# Nanobody mutations against a GntR family regulator

The target is a GntR family transcriptional regulator from Lactobacillaceae, possibly just one domain of it.

Target sequence: MTEAKYKKIEAILKQRIIDQTYPLNSLLPKEIELAAEFNTSRPTINHAIHNLVQQGFLEQCKRLGTIVKRNKITQEFTHVIQSYNQEMDDKD

Starting nanobody, numbered sequentially along the chain: QVQLVESGGGLVQAEGSLRLSCLVSGDVSPYAPMGWYRQAPGKQREFVARIYGSGSTHYADSVRGRFTISKDNSKKTLYLQMGSLQPEDTAVYYCRLHSYGSYWGQGTQVTVSS

Predicted structure:
Amino acid sequence: MTEAKYKKIEAILKQRIIDQTYPLNSLLPKEIELAAEFNTSRPTINHAIHNLVQQGFLEQCKRLGTIVKRNKITQEFTHVIQSYNQEMDDKD
Amino acid sequence: QVQLVESGGGLVQAEGSLRLSCLVSGDVSPYAPMGWYRQAPGKQREFVARIYGSGSTHYADSVRGRFTISKDNSKKTLYLQMGSLQPEDTAVYYCRLHSYGSYWGQGTQVTVSS
């Protein structure tokens, strides 16, 4: 089970959406490309993407792929980043 | 330990061309997105161009059609070919790598004289 890894990937993708690395209304890289980037399985990538869809940041479209639907930073984003940093024990 | 080192900046006349290079050192996925940003005096850093792991690219409107981003994974080098340069392109240009965090180079100065 790679639950911790999908959470880390979810946070990274979310950060990329918010900082416009993936622009609003653009297509996210395909799951197989993301799996290669993060050296992980496609189900792990799909889990992270699904969570971002549930949060309203992404929308999966059958034949087109995954589209960035929202990139506004809110109180929700601040809380997620704080939790992610604590879990990773990442300092600065 | 990831390091990004830009090179290729300098002084060039308007309508001239310049190619920037960014050498990546360290263990980094060749699929991680990379890009170029720039900061002119007195202005905030702005996006210029980005290349994704698939090879697809995205450009700021102000540089579309004049600049080309590319990379050579075998040399671990990101490039920015800049054509039709204008004085308003004068800035420090920064290489960026998206990994677990964002990594930035030290920057290379580009000065376009009229």

All structures and outcomes here are computed rather than measured, so real binding may differ.

## 1. Is Ser54Glu a mutation I'd regret ordering?

Probably; predicted binding gets worse. The binder's Ser54, in CDR2, only grazes the target's Glu33, and with glutamate there the model finds no convincing placement for the binder. Repulsion between two neighboring acids is a plausible cause. The starting design remains the baseline.

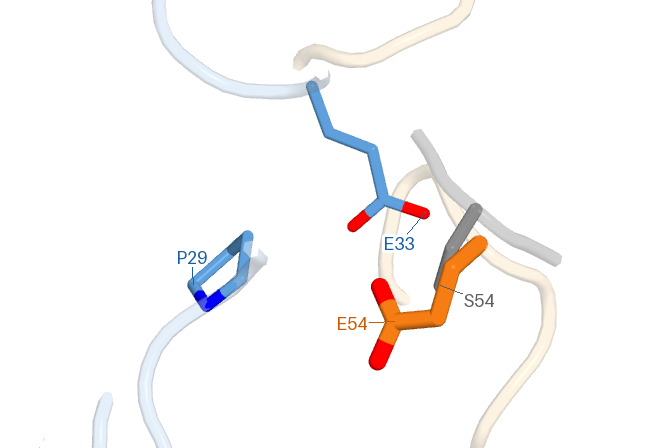
Ser54Glu beside target Pro29 and Glu33, with the old side chain gray, the new one orange and target residues blue. The close-ups each come from a single predicted structure, whose polar contacts are dashed; a bond that most other predictions lack is treated as absent in the text.

## 2. Is Ser56Arg + Tyr100Asp enhancing, neutral or detrimental?

Enhancing, by prediction. In CDR2, Ser56 has no consistent contact, whereas the longer arginine hydrogen-bonds to the backbone of target Leu27. In CDR3, Tyr100 rests against target Lys8 and Ile12, while aspartate only brushes Ile12. The binder's Pro33 also gains contact with target Thr21. Neither mutation can be credited alone, and both enter the baseline.

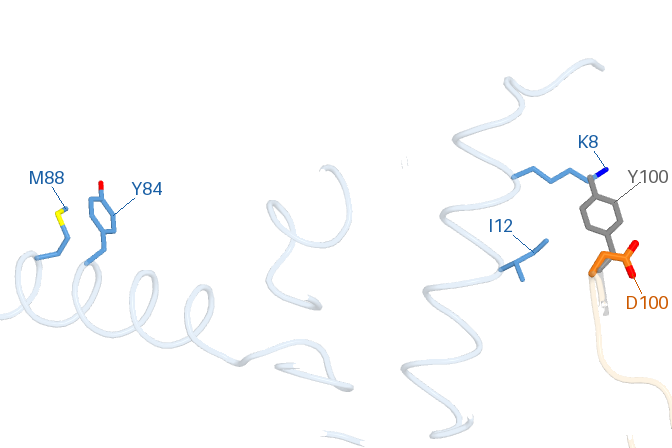
Tyr100Asp with target Lys8, Ile12, Tyr84 and Met88.

## 3. Does the Tyr31Arg variant outperform the baseline?

Yes, it is predicted to bind better. Tyrosine and arginine at this CDR1 position both lie against the target's helical Ala36 and Glu37, so the contacts alone don't explain the gain. A positive charge may suit this acidic patch, although no salt bridge appears. Arg31 is carried forward.

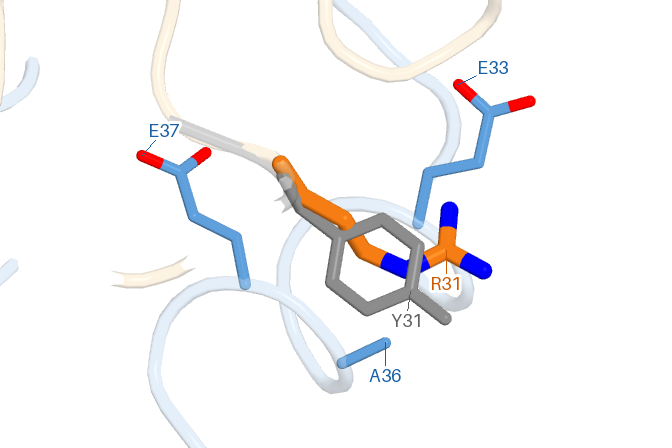
Tyr31Arg with target Glu33, Ala36 and Glu37.

## 4. Does Arg96His raise, lower or preserve binding?

It raises predicted binding. Arg96 in CDR3 forms a salt bridge with target Asp19, which histidine gives up, merely skimming target Thr21. However, the binder's His98 gains a hydrogen bond to target Arg16, and its Ser102 gains one to Asp19. The shorter side chain may let the loop settle more favorably. His96 joins the baseline.

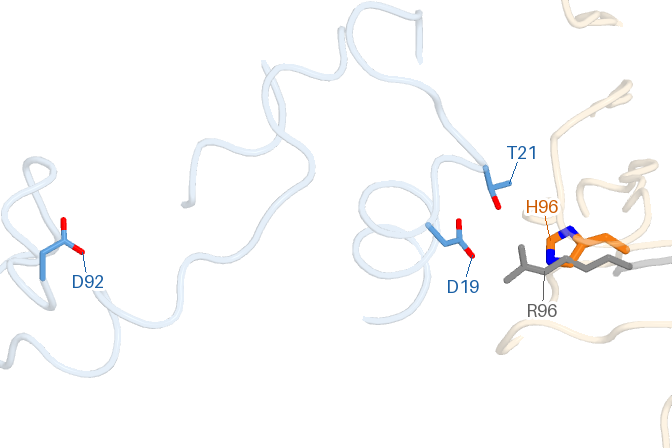
Arg96His with target Asp19, Thr21 and Asp92.

## 5. Would Arg31Tyr + Gly101Asp hurt binding?

Yes, it's predicted to hurt. Tyr31 meets the same target residues as arginine, Ala36 and Glu37. In CDR3, Gly101 lightly touches target Gln15, while aspartate finds no stable partner. Undoing trial 3 probably contributes, but the share due to Asp101 is unknown. Neither mutation is kept.

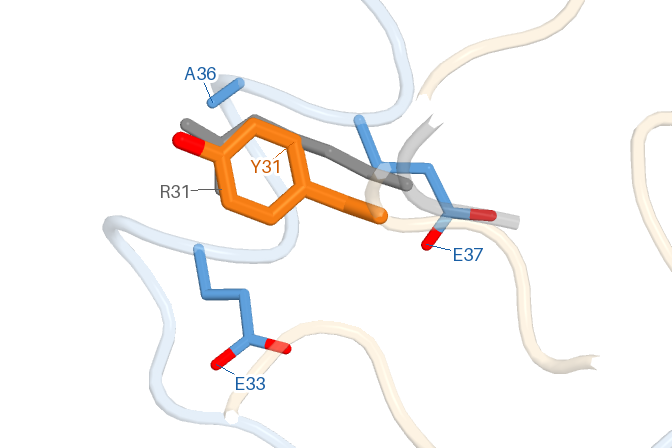
Arg31Tyr with target Glu33, Ala36 and Glu37.

## 6. Would I regret ordering Asp100Val?

Probably; predicted binding gets much worse. The binder's Asp100 grazes target Ile12 and Gln15, and valine grazes only Ile12, while binder His98 gains a hydrogen bond to target Asp19. These small changes don't account for so large a drop. Aspartate's charge or its effect on loop shape may matter, and it stays.

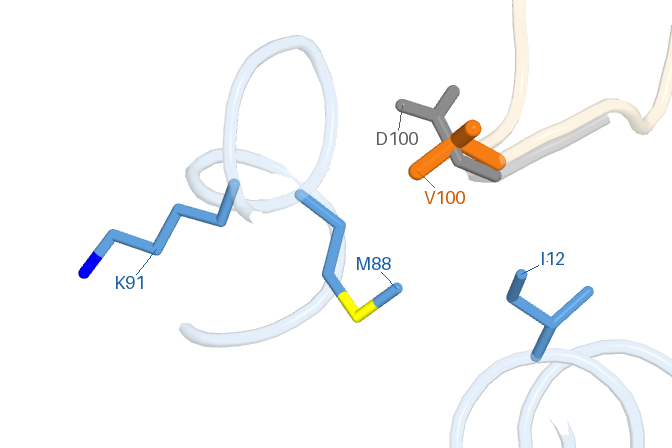
Asp100Val with target Ile12, Met88 and Lys91, the old binder overlaid on the new pose.

## 7. Does Pro33His enhance binding, leave it alone or impair it?

It severely impairs predicted binding. Pro33 in CDR1 nestles against target Arg16 and Thr21, and with histidine the binder has no reliable pose. Proline's compact ring may both fit this spot and hold the loop in shape. The baseline keeps it.

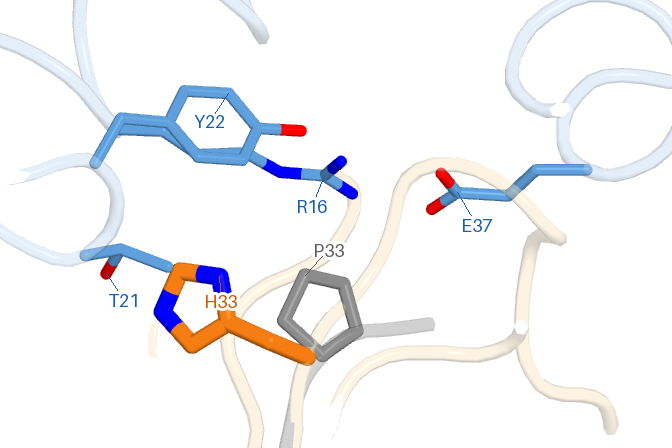
Pro33His overlaid on the baseline's pose, with target Arg16, Thr21, Tyr22 and Glu37.

## 8. Does Ala32Asn + Pro33Ser outperform the baseline?

No, it is expected to underperform badly. In CDR1, Ala32 just reaches target Glu37, while Pro33 sits against target Arg16 and Thr21. The variant cannot be placed with confidence, so its contacts are unknown. Losing proline is a likely factor given trial 7, though Asn32 may contribute. Both mutations are dropped.

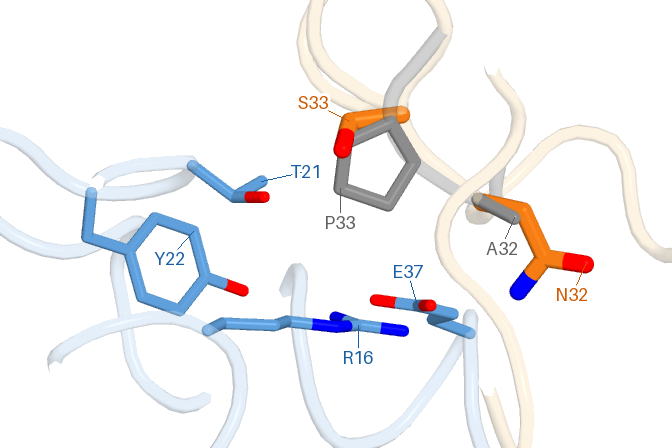
Ala32Asn + Pro33Ser overlaid on the baseline's pose, with target Arg16, Thr21, Tyr22 and Glu37.

## 9. Is binding raised, lowered or preserved by Ser54Asn?

It is roughly preserved in the prediction. Where serine hardly meets target Glu33, asparagine leans against it and forms a hydrogen bond. That bond may only repay the cost of displacing water. Tolerance of a neutral amide fits the idea that charge was the problem in trial 1. Ser54 remains.

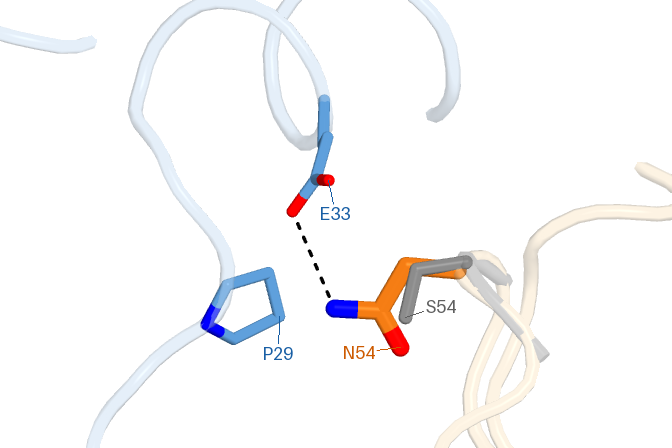
Ser54Asn with target Pro29 and Glu33.

## 10. Would Ser29Asp hurt how this binder sticks?

Yes, it is expected to. Ser29 in CDR1 touches target Glu37 and hydrogen-bonds to its backbone. Aspartate keeps the touch but loses the bond, and puts a negative charge beside an acidic residue. Either could explain the decline, and the baseline is unchanged.

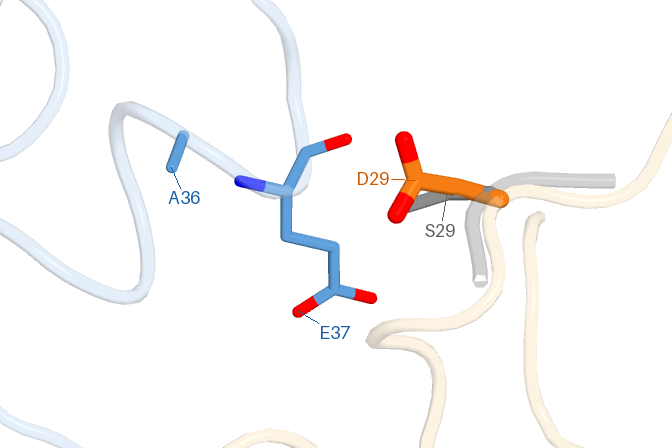
Ser29Asp with target Ala36 and Glu37.

## 11. Is Ser29Tyr + Ser54Tyr an order I'd regret?

Probably; modelled binding gets worse. Tyr29 spreads across target Ile12, Glu37 and Phe38 but lacks serine's bond to the Glu37 backbone. Tyr54 presses on target Glu33, which serine only grazes. Elsewhere, binder Arg31 loses contact with target Ala36, and binder Ser102 loses its bond to target Asp19. The added bulk seems to disturb existing contacts, and neither tyrosine is kept.

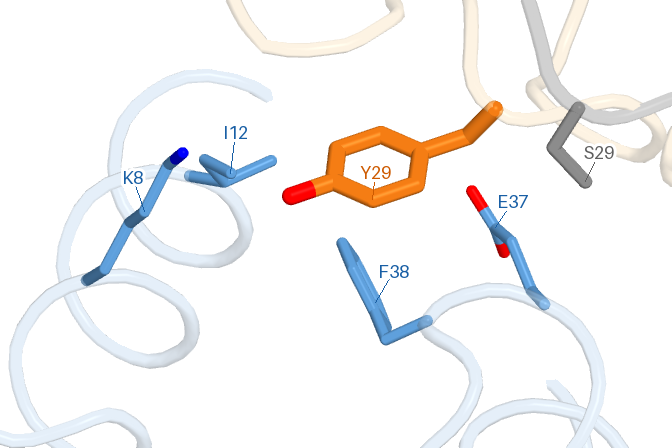
Ser29Tyr with target Lys8, Ile12, Glu37 and Phe38.

## 12. Is Tyr52His + Ser99Asn helpful, neutral or detrimental?

Strongly detrimental, the model predicts. Tyr52 in CDR2 hydrogen-bonds to the backbone of target Thr21 and rests on target Tyr22. Histidine contacts Tyr22 and target Pro29 but misses the bond. In CDR3, Asn99 retains serine's main-chain bond to target Arg16. Binder Ser29 also loses its hold on target Glu37. The contacts point toward position 52, without isolating it. The baseline stands.

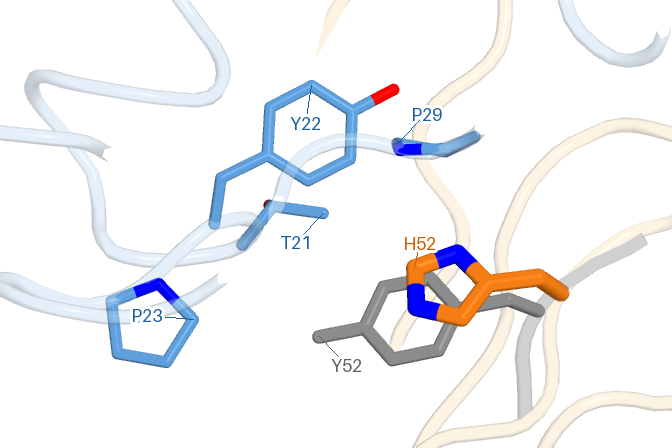
Tyr52His with target Thr21, Tyr22, Pro23 and Pro29.

## 13. Does the Tyr52Gly variant beat the baseline?

No, its predicted binding falls far short. Glycine loses both the bond to target Thr21 and the contact with target Tyr22, and binder Arg56 no longer bonds to target Leu27. This single mutation suggests that Tyr52 anchors CDR2 against the target's loop, so tyrosine stays.

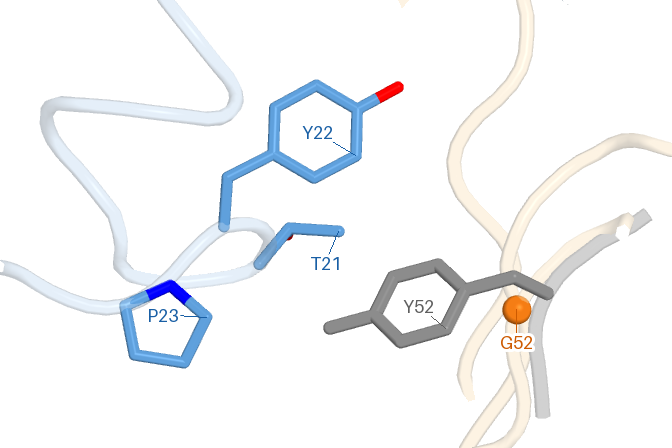
Tyr52Gly with target Thr21, Tyr22 and Pro23.

## 14. Does Pro33Leu + Tyr52Arg raise, lower or preserve binding?

It sharply lowers predicted binding. The pair replaces the proline lying on target Arg16 and Thr21 and the tyrosine holding target Thr21 and Tyr22, and no dependable pose emerges. Both positions have already proved sensitive in the model, so either mutation could be responsible. Neither is retained.

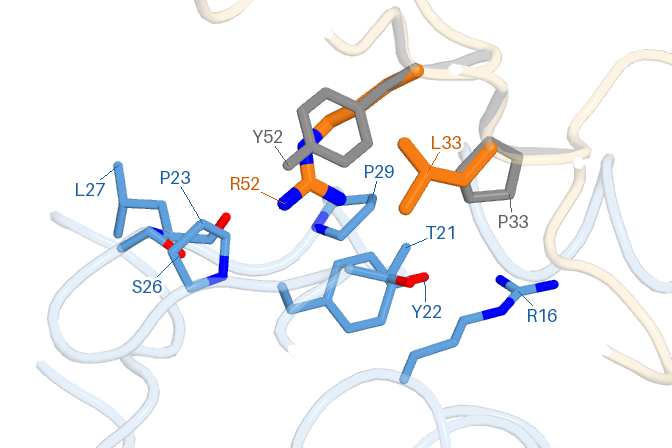
Pro33Leu + Tyr52Arg overlaid on the baseline's pose, with target Arg16, Thr21, Tyr22, Pro23, Ser26, Leu27 and Pro29.

## 15. Would Ser29Tyr alone hurt binding?

Yes, the model expects it to. Tyrosine again trades serine's backbone bond with target Glu37 for contact with target Ile12, Glu37 and Phe38, and binder Arg31 again leaves target Ala36. This mutation is therefore enough to cause a decline without the Tyr54 of trial 11. Broader contact apparently cannot replace what is lost, so Ser29 stays.

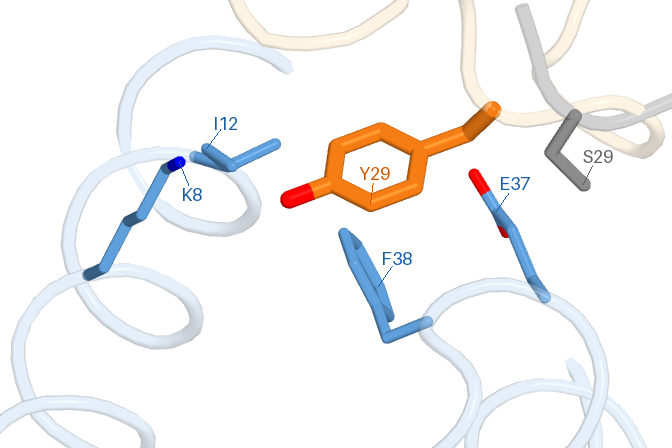
Ser29Tyr on its own, with target Lys8, Ile12, Glu37 and Phe38.

## 16. Would I regret ordering Pro33Leu by itself?

Probably; computed binding gets far worse. Even with binder Tyr52 intact, replacing the proline that meets target Arg16 and Thr21 leaves no trustworthy pose. Leucine is nonpolar too, which suggests that proline's shape or backbone restraint is what counts. Pro33 remains.

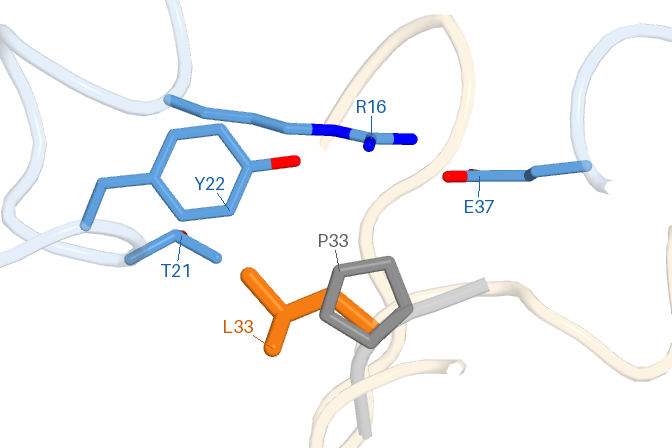
Pro33Leu overlaid on the baseline's pose, with target Arg16, Thr21, Tyr22 and Glu37.

## 17. Is Ser29His enhancing, neutral or detrimental?

Highly detrimental, by prediction. Histidine contacts target Ala36 and Glu37, and hydrogen-bonds to the backbone of Ala36 instead of Glu37. All three replacements for Ser29 lose the original bond, suggesting that its exact geometry matters, though the contacts don't explain why histidine fares worst. The baseline is unchanged.

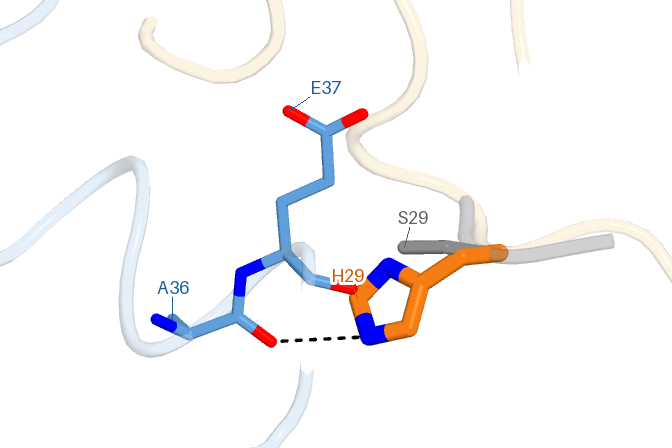
Ser29His with target Ala36 and Glu37.

## Which design comes out best?

The baseline reached in trial 4 does, carrying Tyr31Arg + Ser56Arg + Arg96His + Tyr100Asp. It is predicted to bind far better than the starting nanobody, with a confidently modelled interface.

Final sequence: QVQLVESGGGLVQAEGSLRLSCLVSGDVSPRAPMGWYRQAPGKQREFVARIYGSGRTHYADSVRGRFTISKDNSKKTLYLQMGSLQPEDTAVYYCHLHSDGSYWGQGTQVTVSS

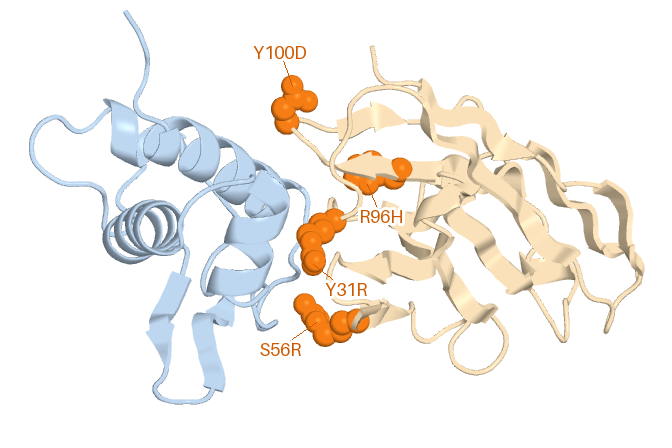
The whole final complex, with the target pale blue, the binder pale orange and side chains that differ from the start as orange spheres.

## What does this target want from a binder?

The predictions favor hydrogen bonds to the target's loop backbone: binder Arg50 to Gln20 and Thr21, Tyr52 to Thr21, and Arg56 to Leu27. Tyr52 also lays its ring against target Tyr22, while position 50 goes untested.

In CDR1, they favor the small hydroxyl side chain of Ser29 at the backbone of target Glu37, arginine at 31 beside target Ala36 and Glu37, and proline at 33 against target Arg16 and Thr21.

In CDR3, His98 and Ser99 bond to target Arg16, and Ser102 to target Asp19. Histidine is favored over arginine at 96, and aspartate over valine at 100, although both make little direct contact.

The predictions argue against replacing binder Pro33 or Tyr52, enlarging Ser29, or placing acids at 29 or 54, beside the target's glutamates. Extra contacts alone do not ensure better predicted binding.